The target is a bacterial protein annotated as a putative restriction endonuclease domain-containing protein.

Target sequence: MAYFDVAPDLVVEVLSPDDRAVDLNQKLREYFEIGVHLVWVADPEARVVSAYRSLTDIREFDASATLPGDDVLPGFEVAVGSLFEE

Starting nanobody (numbered sequentially, with no antibody scheme): QVQLVESGGGLAQAGGSLRLSCAASGRTLGILLMAWFRQPPGKEREFVAAGIWGGDTTYYADSVKGRFTISRDNAKNTVYLQMNSLKPEDTAVYYCAASNANYYGNPRYYGYWGQGTQVTVSS

Computed backbone of the complex, before any changes:
């Protein structure tokens, strides 16, 4: 992916039952290689969001938590449980 | 999968107004941006406006700032483009698009697109 060397700061991925761990890891590596700063991986089955800043820097947010936008979406917050309603 | 359906296009006179709607159906989890693009006759698709889904942050192309407003109705999963002070140069097919990423201006980052709705502004 290249748009004249500008990558998004944040990408959201949603897990499906058919996703394999090796495919997710490859996708994450590609995002970080092009300069994405933060990837949110939403798991509808577990009702959690994992926030990746690298393949080894991961924070998990369960349905009772608030997911912050940090430096990539300043001022943004969302209740994780609300993401999985309907 | 998300499906996007635009409506509200049509014929307007210069100086007039139109309001476009984009209804999202299906699973909206994972959508970070909703946007409007347009394709004028004989030209490439160009960015018009975008908003962060669930937030207040919005972006506008310079050519529409002050005239167009993007808004949303979360209860209806619908995004609007209010187009005021229309000009003949606004004539285009307008497309709704959705992205899982926060870079708003490049159509490449949008994975979901509507069918388009024609807007024609007469001089």
């Amino acid at each position: 992916m290249a748009y004249f060397d500008v990558a998004p700061d944040l990408v959201v991925e949603v897990l499906s039952p058919d996703d394999r761990a090796v495919d997710l890891n490859q996708k994450l590596r590609e995002y970080f290689e092009i300069g994405v700063h933060l990837v949110w991986v939403a798991d509808p089955e577990a009702r959690v969001v994992s926030a990746y800043r690298s393949l080894t820097d991961i924070r998990e947010f369960d349905a009772s938590a608030t997911l912050p936008g940090d430096d990539v979406l300043p001022g943004f917050e969302v209740a994780v449980g609300s993401l999985f309603e309907e | 999968q998300v499906q996007l359906v635009e409506s509200g296009g049509g014929l307007a006179q210069a100086g007039g107004s139109l309001r476009l709607s984009c209804a999202a159906s299906g699973r909206t989890l994972g959508i970070l941006l909703m946007a409007w693009f347009r394709q004028p006759p004989g030209k490439e698709r160009e960015f018009v406006a975008a908003g962060i889904w669930g937030g207040d942050t919005t972006y506008y192309a310079d050519s529409v700032k002050g005239r167009f407003t993007i808004s949303r109705d979360n209860a209806k999963n619908t995004v609007y483009l209010q187009m005021n002070s229309l000009k003949p140069e606004d004539t285009a097919v307008y497309y709704c698009a959705a992205s899982n990423a926060n870079y708003y201006g490049n159509p490449r980052y949008y994975g979901y697109w509507g069918q388009g709705t024609q807007v024609t502004v007469s001089s």

Every structure and binding outcome here is a computed prediction, and none has been measured in an experiment.

Problem 1. Is the nanobody with glutamate in place of Arg108 predicted to bind less well than the starting design?

Solution. Yes, less well. Arg108, in the nanobody's CDR3 loop, has no steady contact with the target, yet the variant cannot be placed with confidence. Lost contacts do not explain this. The target's sequence is rich in acidic residues, so turning a positive charge negative may add repulsion.

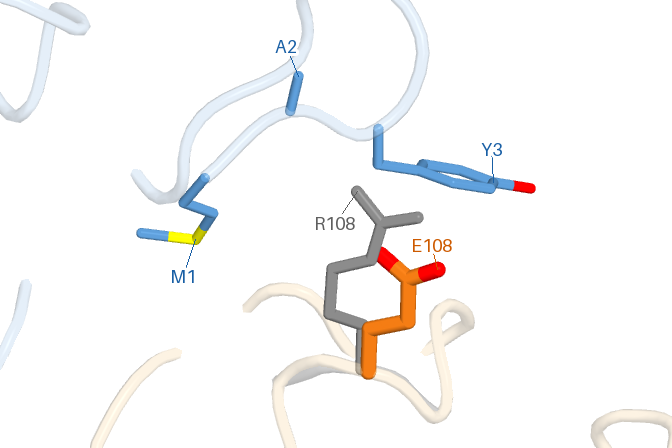
Glutamate (orange) in place of Arg108 (gray), overlaid on the earlier pose, with target Met1, Ala2 and Tyr3 (blue). These views use one predicted model apiece and draw its polar contacts as dashes; the text follows the consensus of the predictions, so the two can differ.

Problem 2. Characterise the predicted binding with arginine in place of the nanobody's Ala101.

Solution. Greatly impaired. This CDR3 alanine rests against the target's Pro8, and with arginine no reliable pose emerges. A long, charged side chain probably cannot fit the nonpolar spot that suits a methyl group.

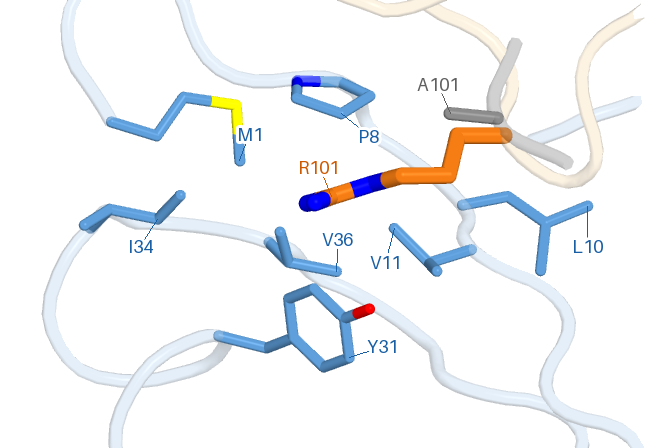
Arginine in place of Ala101, overlaid on the earlier pose, with target Pro8, Val11, Tyr31 and Ile34.

Problem 3. With aspartate in place of the nanobody's Asn100, would one anticipate weaker predicted binding?

Solution. Yes, much weaker binding is predicted. Asn100, in CDR3, lies against Val12 in a target strand, pairing backbone to backbone and also hydrogen bonding to that backbone through its side chain. The variant's pose is uncertain. Aspartate has nearly the same shape, but lacks the amide hydrogen donor and brings a charge that is probably costly to bury.

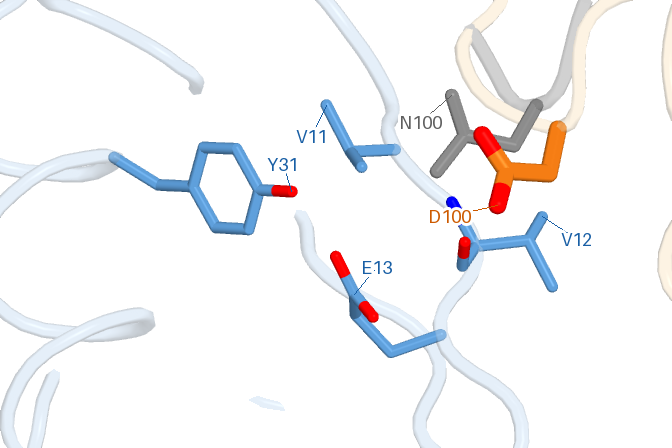
Aspartate in place of Asn100, overlaid on the earlier pose, with target Val11, Val12 and Glu13.

Problem 4. Is the nanobody with glutamate in place of Tyr103 predicted to bind less well?

Solution. Yes, far less well. The CDR3 tyrosine leans on Val6 and Pro8 in a target loop, while the variant finds no dependable placement. A carboxylate is plausibly a poor partner for these nonpolar residues, especially with the target's Asp9 nearby.

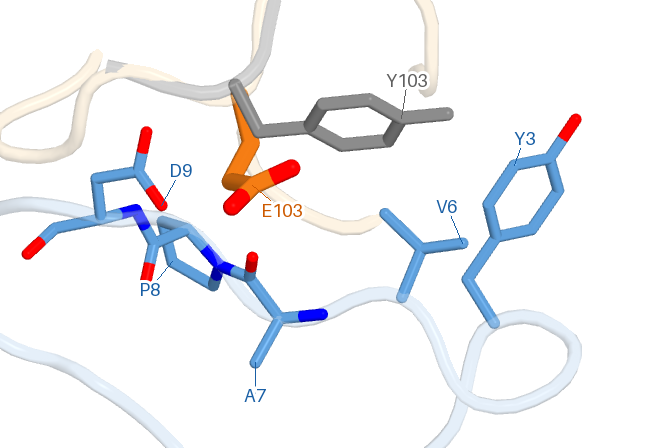
Glutamate in place of Tyr103, overlaid on the earlier pose, with target Val6, Pro8 and Asp9.

Problem 5. Characterise the predicted binding with tryptophan in place of the nanobody's Asn100.

Solution. Severely impaired. Asparagine's hydrogen bonds to the target's Val12 give way to an uncertain pose. The large indole probably crowds the strand pairing. Taken with aspartate, this suggests that the position needs a compact, neutral side chain able to hydrogen bond.

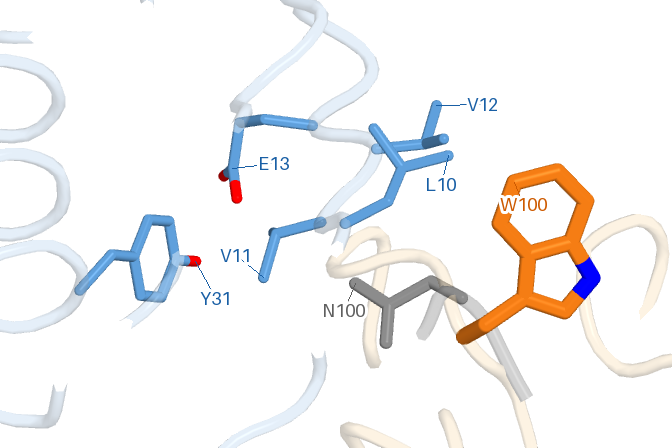
Tryptophan in place of Asn100, with target Val11, Val12, Glu13 and Tyr31.

Problem 6. With tyrosine in place of the nanobody's Ala101, would one anticipate weaker predicted binding?

Solution. Yes, far weaker binding is expected. Alanine sits against the target's Pro8, but the tyrosine variant has no convincing pose. A neutral ring fares poorly just as arginine does, which points to size as the shared difficulty.

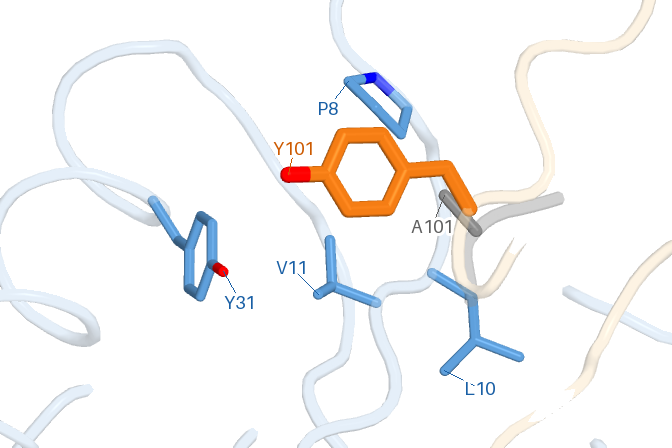
Tyrosine in place of Ala101, with target Pro8, Leu10, Val11 and Tyr31.

Problem 7. Is the nanobody with glutamate in place of Gly54 predicted to bind less well?

Solution. Yes, by a wide margin. Gly54, in CDR2, only grazes the target's Phe76, and the variant cannot be positioned reliably. There is little contact to lose, so the cause is probably what is added: a negative charge beside an aromatic ring on an acidic protein.

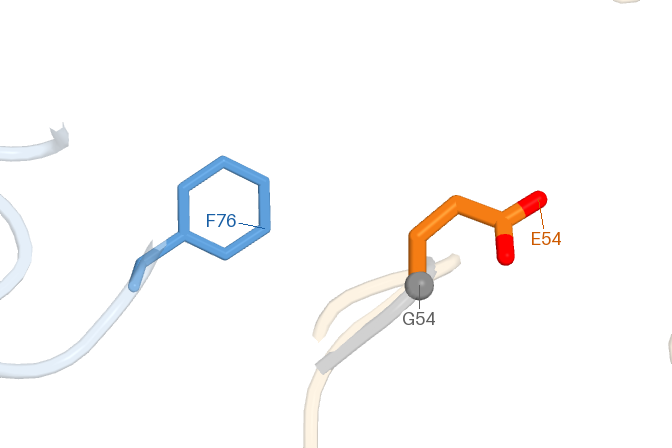
Glutamate in place of Gly54, overlaid on the earlier pose, with target Phe76.

Problem 8. Characterise the predicted binding with phenylalanine in place of the nanobody's Asn102.

Solution. Greatly impaired. This CDR3 asparagine nestles against the target's Asp9 and Leu10, hydrogen bonds to their backbone, and pairs its own backbone with Leu10. Phenylalanine leaves the pose in doubt. Its rigid ring may be too bulky to let the two backbones meet.

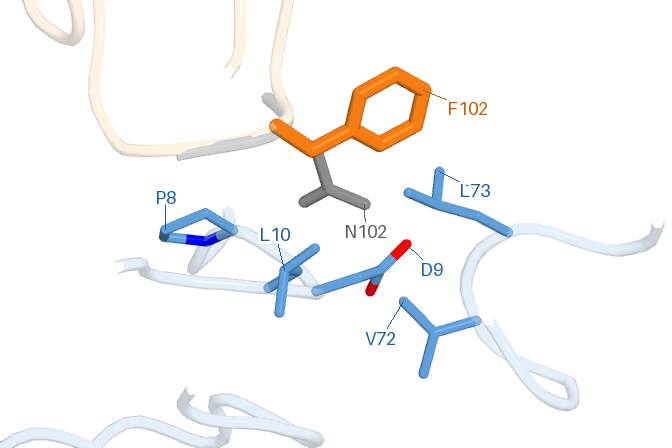
Phenylalanine in place of Asn102, with target Asp9, Leu10 and Leu73.

Problem 9. With isoleucine in place of the nanobody's Trp53, would one anticipate weaker predicted binding?

Solution. No, comparable binding is expected. Both side chains at this CDR2 position merely brush the target's Phe76, so the large ring appears to contribute little. Elsewhere the nanobody's Arg108 comes to rest on the target's Phe4, with no evident net benefit. The starting design remains the best design so far.

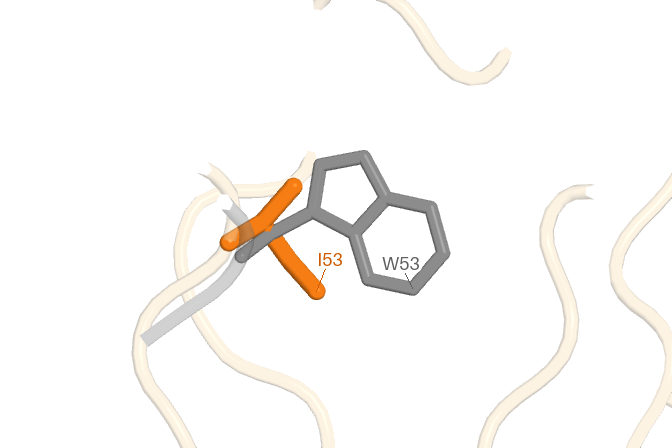
Isoleucine in place of Trp53, with no target residue near enough to be drawn.

Problem 10. Is the nanobody with tryptophan in place of Tyr109 predicted to bind less well?

Solution. No, it is predicted to bind better. The CDR3 tyrosine touches the target's Pro8 and hydrogen bonds to the backbone of Val6. Tryptophan gives up that bond, keeps Pro8, and reaches Tyr31 and Ile34 in a target helix. Covering more of this nonpolar patch apparently outweighs the lost bond. The swap is carried forward.

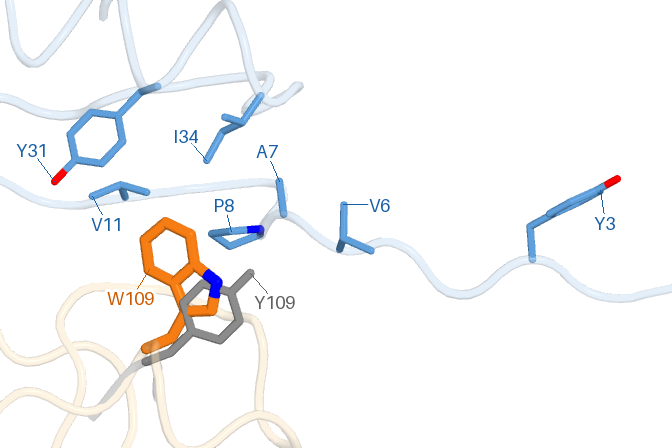
Tryptophan in place of Tyr109, with target Val6, Pro8, Tyr31 and Ile34.

Problem 11. Characterise the predicted binding with serine in place of Ala101 in the best design so far.

Solution. Essentially unchanged. Serine keeps alanine's contact with the target's Pro8 and also touches Val11, while the nanobody's Leu32 picks up the target's Leu73. That serine is tolerated, unlike arginine or tyrosine, supports the idea that this position has room only for something small. Alanine stays.

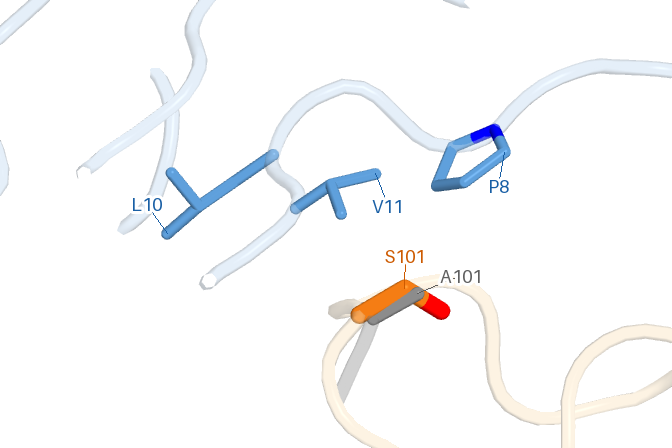
Serine in place of Ala101, with target Pro8, Leu10 and Val11.

Problem 12. With glycine in place of the nanobody's Asn102, would one anticipate weaker predicted binding?

Solution. Yes, much weaker binding is predicted. Asparagine holds against the target's Asp9 and Leu10, whereas the glycine variant has no trustworthy pose. Glycine could still pair through its backbone, but it fills no space and adds flexibility, which may loosen this stretch of CDR3.

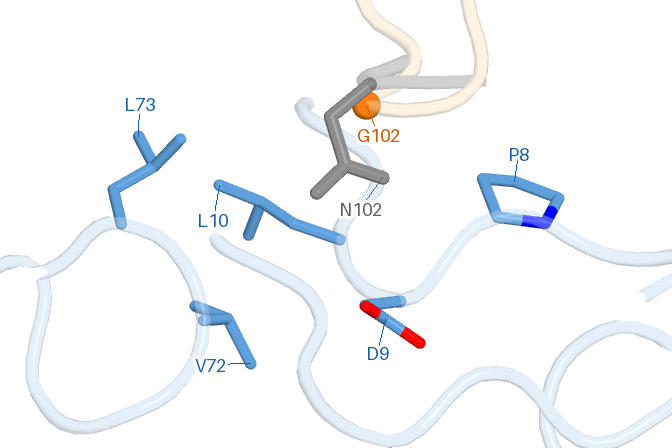
Glycine in place of Asn102, overlaid on the earlier pose, with target Asp9, Leu10 and Leu73.

Problem 13. Is the nanobody with glycine in place of Tyr103 predicted to bind less well than the best design so far?

Solution. No, better binding is predicted. Tyrosine's contacts with the target's Val6 and Pro8 shrink to a faint touch on Pro8, and the nanobody's Asn102 stops packing against the target's Asp9. These losses do not explain the gain, though glycine may let CDR3 bend more comfortably. With the ring dispensable here, glutamate's poor result more likely reflects its charge. Gly103 is kept alongside Trp109.

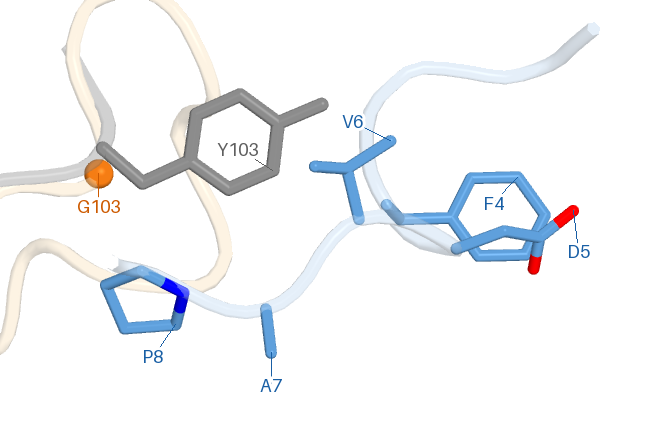
Glycine in place of Tyr103, with target Phe4, Val6 and Pro8.

Problem 14. Characterise the predicted binding with methionine in place of the nanobody's Asn106.

Solution. Severely impaired. In the best design so far, this CDR3 asparagine lies against the target's Phe4, and with methionine the pose becomes unreliable. Methionine would normally suit an aromatic neighbour, so the contact offers no clear explanation. Asparagine may help to shape the loop.

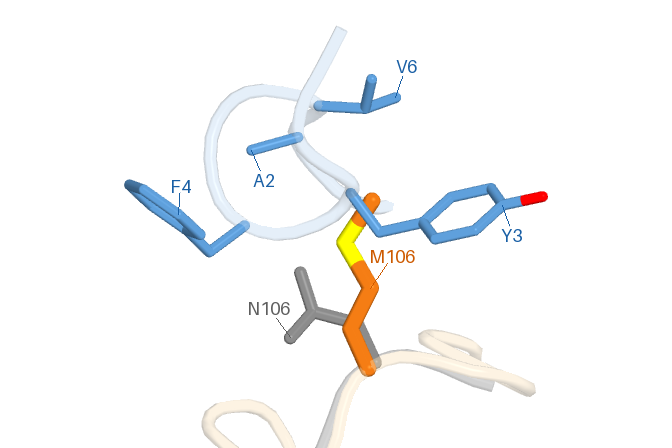
Methionine in place of Asn106, overlaid on the earlier pose, with target Tyr3, Phe4 and Val6.

Problem 15. With methionine in place of the nanobody's Leu32, would one anticipate weaker predicted binding?

Solution. Yes, far weaker binding is expected. This CDR1 leucine sits on the target's Leu10 and Val12. Methionine keeps both and adds Leu73, but the nanobody's Ile52 loses its contact with the target's Phe76. The longer side chain may nudge CDR2 out of position, so an extra local contact need not mean a better overall fit.

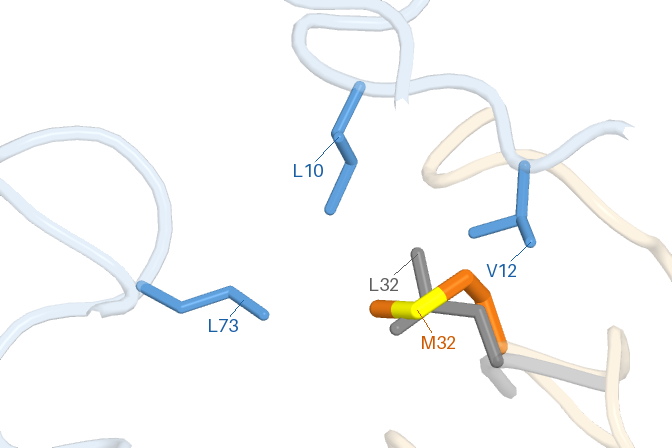
Methionine in place of Leu32, with target Leu10, Val12 and Leu73.

Problem 16. Is the nanobody with valine in place of Leu32 predicted to bind less well?

Solution. Yes, less well. Valine touches the target's Leu73 but loses Leu10 and Val12, presumably because it is too short to reach the strand. Since methionine also fares worse, the site seems to favor leucine's particular length and branching.

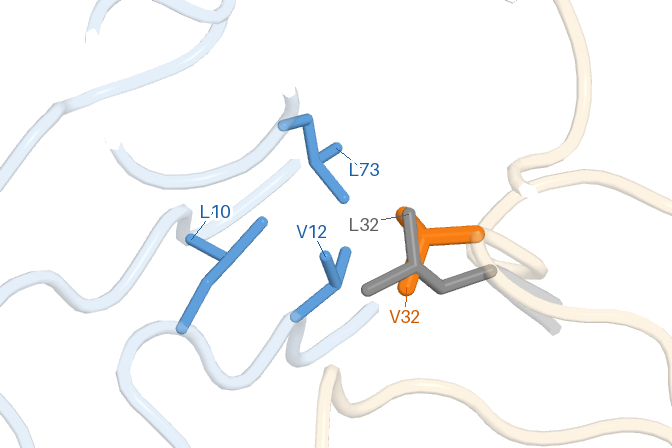
Valine in place of Leu32, with target Leu10, Val12 and Leu73.

Problem 17. Characterise the predicted binding with arginine in place of the nanobody's Gly54.

Solution. Improved. Where glycine hardly reaches the target's Phe76, arginine lies against both that ring and the helix residue Leu83. Its long hydrocarbon stem can cover nonpolar surface, and its positive charge may suit the acidic target, although no salt bridge is seen. That reading also fits glutamate's poor result here. Arg54 joins the best design so far.

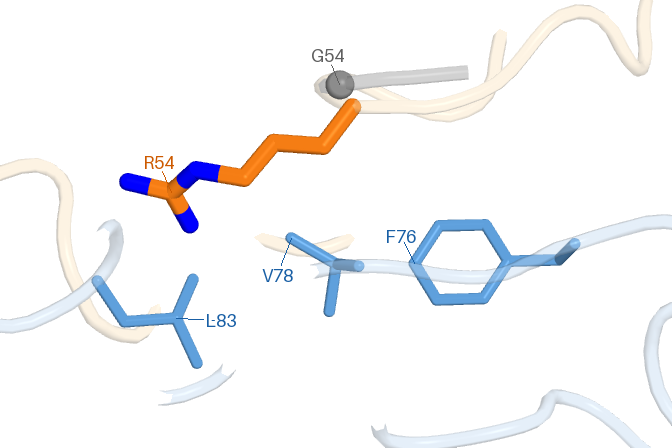
Arginine in place of Gly54, with target Phe76, Val78 and Leu83.

Problem 18. With leucine in place of the nanobody's Asn102, would one anticipate weaker predicted binding?

Solution. No, similar binding is expected. Asparagine at this stage hydrogen bonds to the target's Asp9 and pairs backbones with Leu10. Leucine keeps the pairing and trades the Asp9 bond for nonpolar contact with Leu10 and Leu73. Although phenylalanine and glycine were tried in earlier designs, the comparison suggests that medium size matters more than polarity. Asparagine stays.

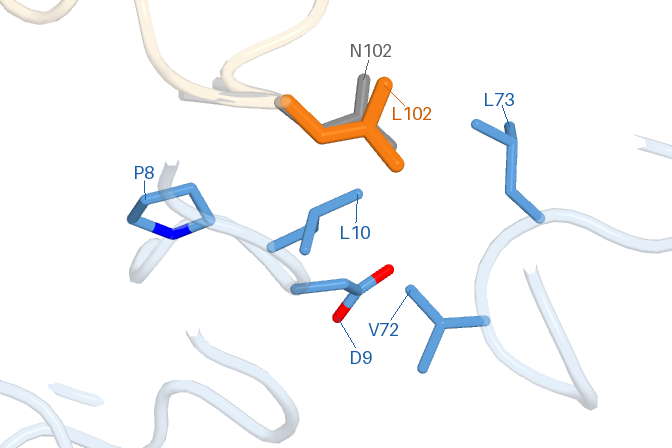
Leucine in place of Asn102, with target Asp9, Leu10 and Leu73.

Problem 19. Is the nanobody with proline in place of Trp109 predicted to bind less well?

Solution. Yes, far less well. Tryptophan now spans the target's Pro8 and Ile34, while proline leaves both and touches Phe4 instead. The nanobody's Arg54 also loses the target's Phe76. Proline probably cannot cover the patch as an aromatic ring does, and its constrained backbone may reshape CDR3. Tryptophan stays.

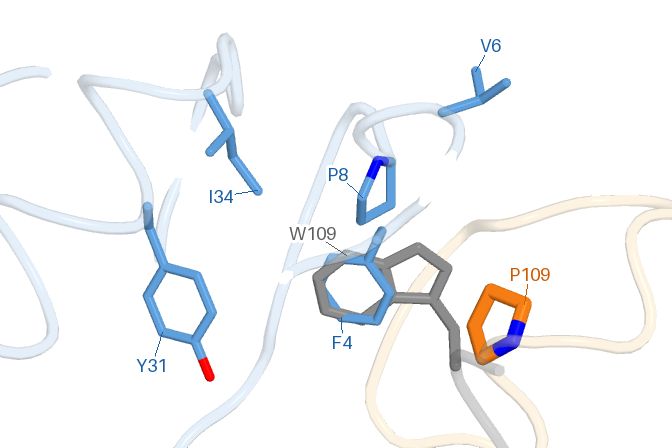
Proline in place of Trp109, with target Phe4, Pro8, Tyr31 and Ile34.

The best design overall has arginine in place of Gly54, glycine in place of Tyr103 and tryptophan in place of Tyr109. It is predicted to bind far better than the starting nanobody, with a confidently modelled interface.

Final sequence: QVQLVESGGGLAQAGGSLRLSCAASGRTLGILLMAWFRQPPGKEREFVAAGIWRGDTTYYADSVKGRFTISRDNAKNTVYLQMNSLKPEDTAVYYCAASNANGYGNPRWYGYWGQGTQVTVSS

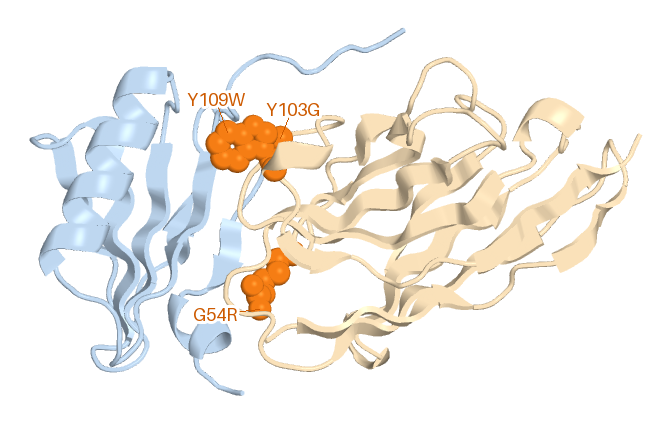
The whole final complex, with the target pale blue, the nanobody pale orange, and side chains that differ from the start as orange spheres.

For this target, the predictions favor a CDR3 that pairs with the strand at Leu10 and Val12, surrounded by well-fitted nonpolar contacts. On the nanobody, that means asparagine at 100, a small alanine or serine at 101, and a medium-sized asparagine or leucine at 102. They also favor glycine at 103, asparagine at 106 beside the target's Phe4, and a broad tryptophan at 109 over the target's Pro8 and Ile34.

Beyond CDR3, the preferred residues are leucine at 32, on the target's Leu10 and Val12, and arginine at 54, on its Phe76 and Leu83. The nanobody's Leu29 meets the target's Val14, Leu83 and Phe84, and its Ile52 meets Leu73 and Phe76, though neither position is varied in these trials. Position 53 accepts either tryptophan or isoleucine.

The predictions disfavor bulky side chains at nanobody positions 100 to 102, glycine at 102, methionine or valine at 32, methionine at 106 and proline at 109. They also argue against new negative charge, since the acidic swaps at 54, 100, 103 and 108 all weaken predicted binding.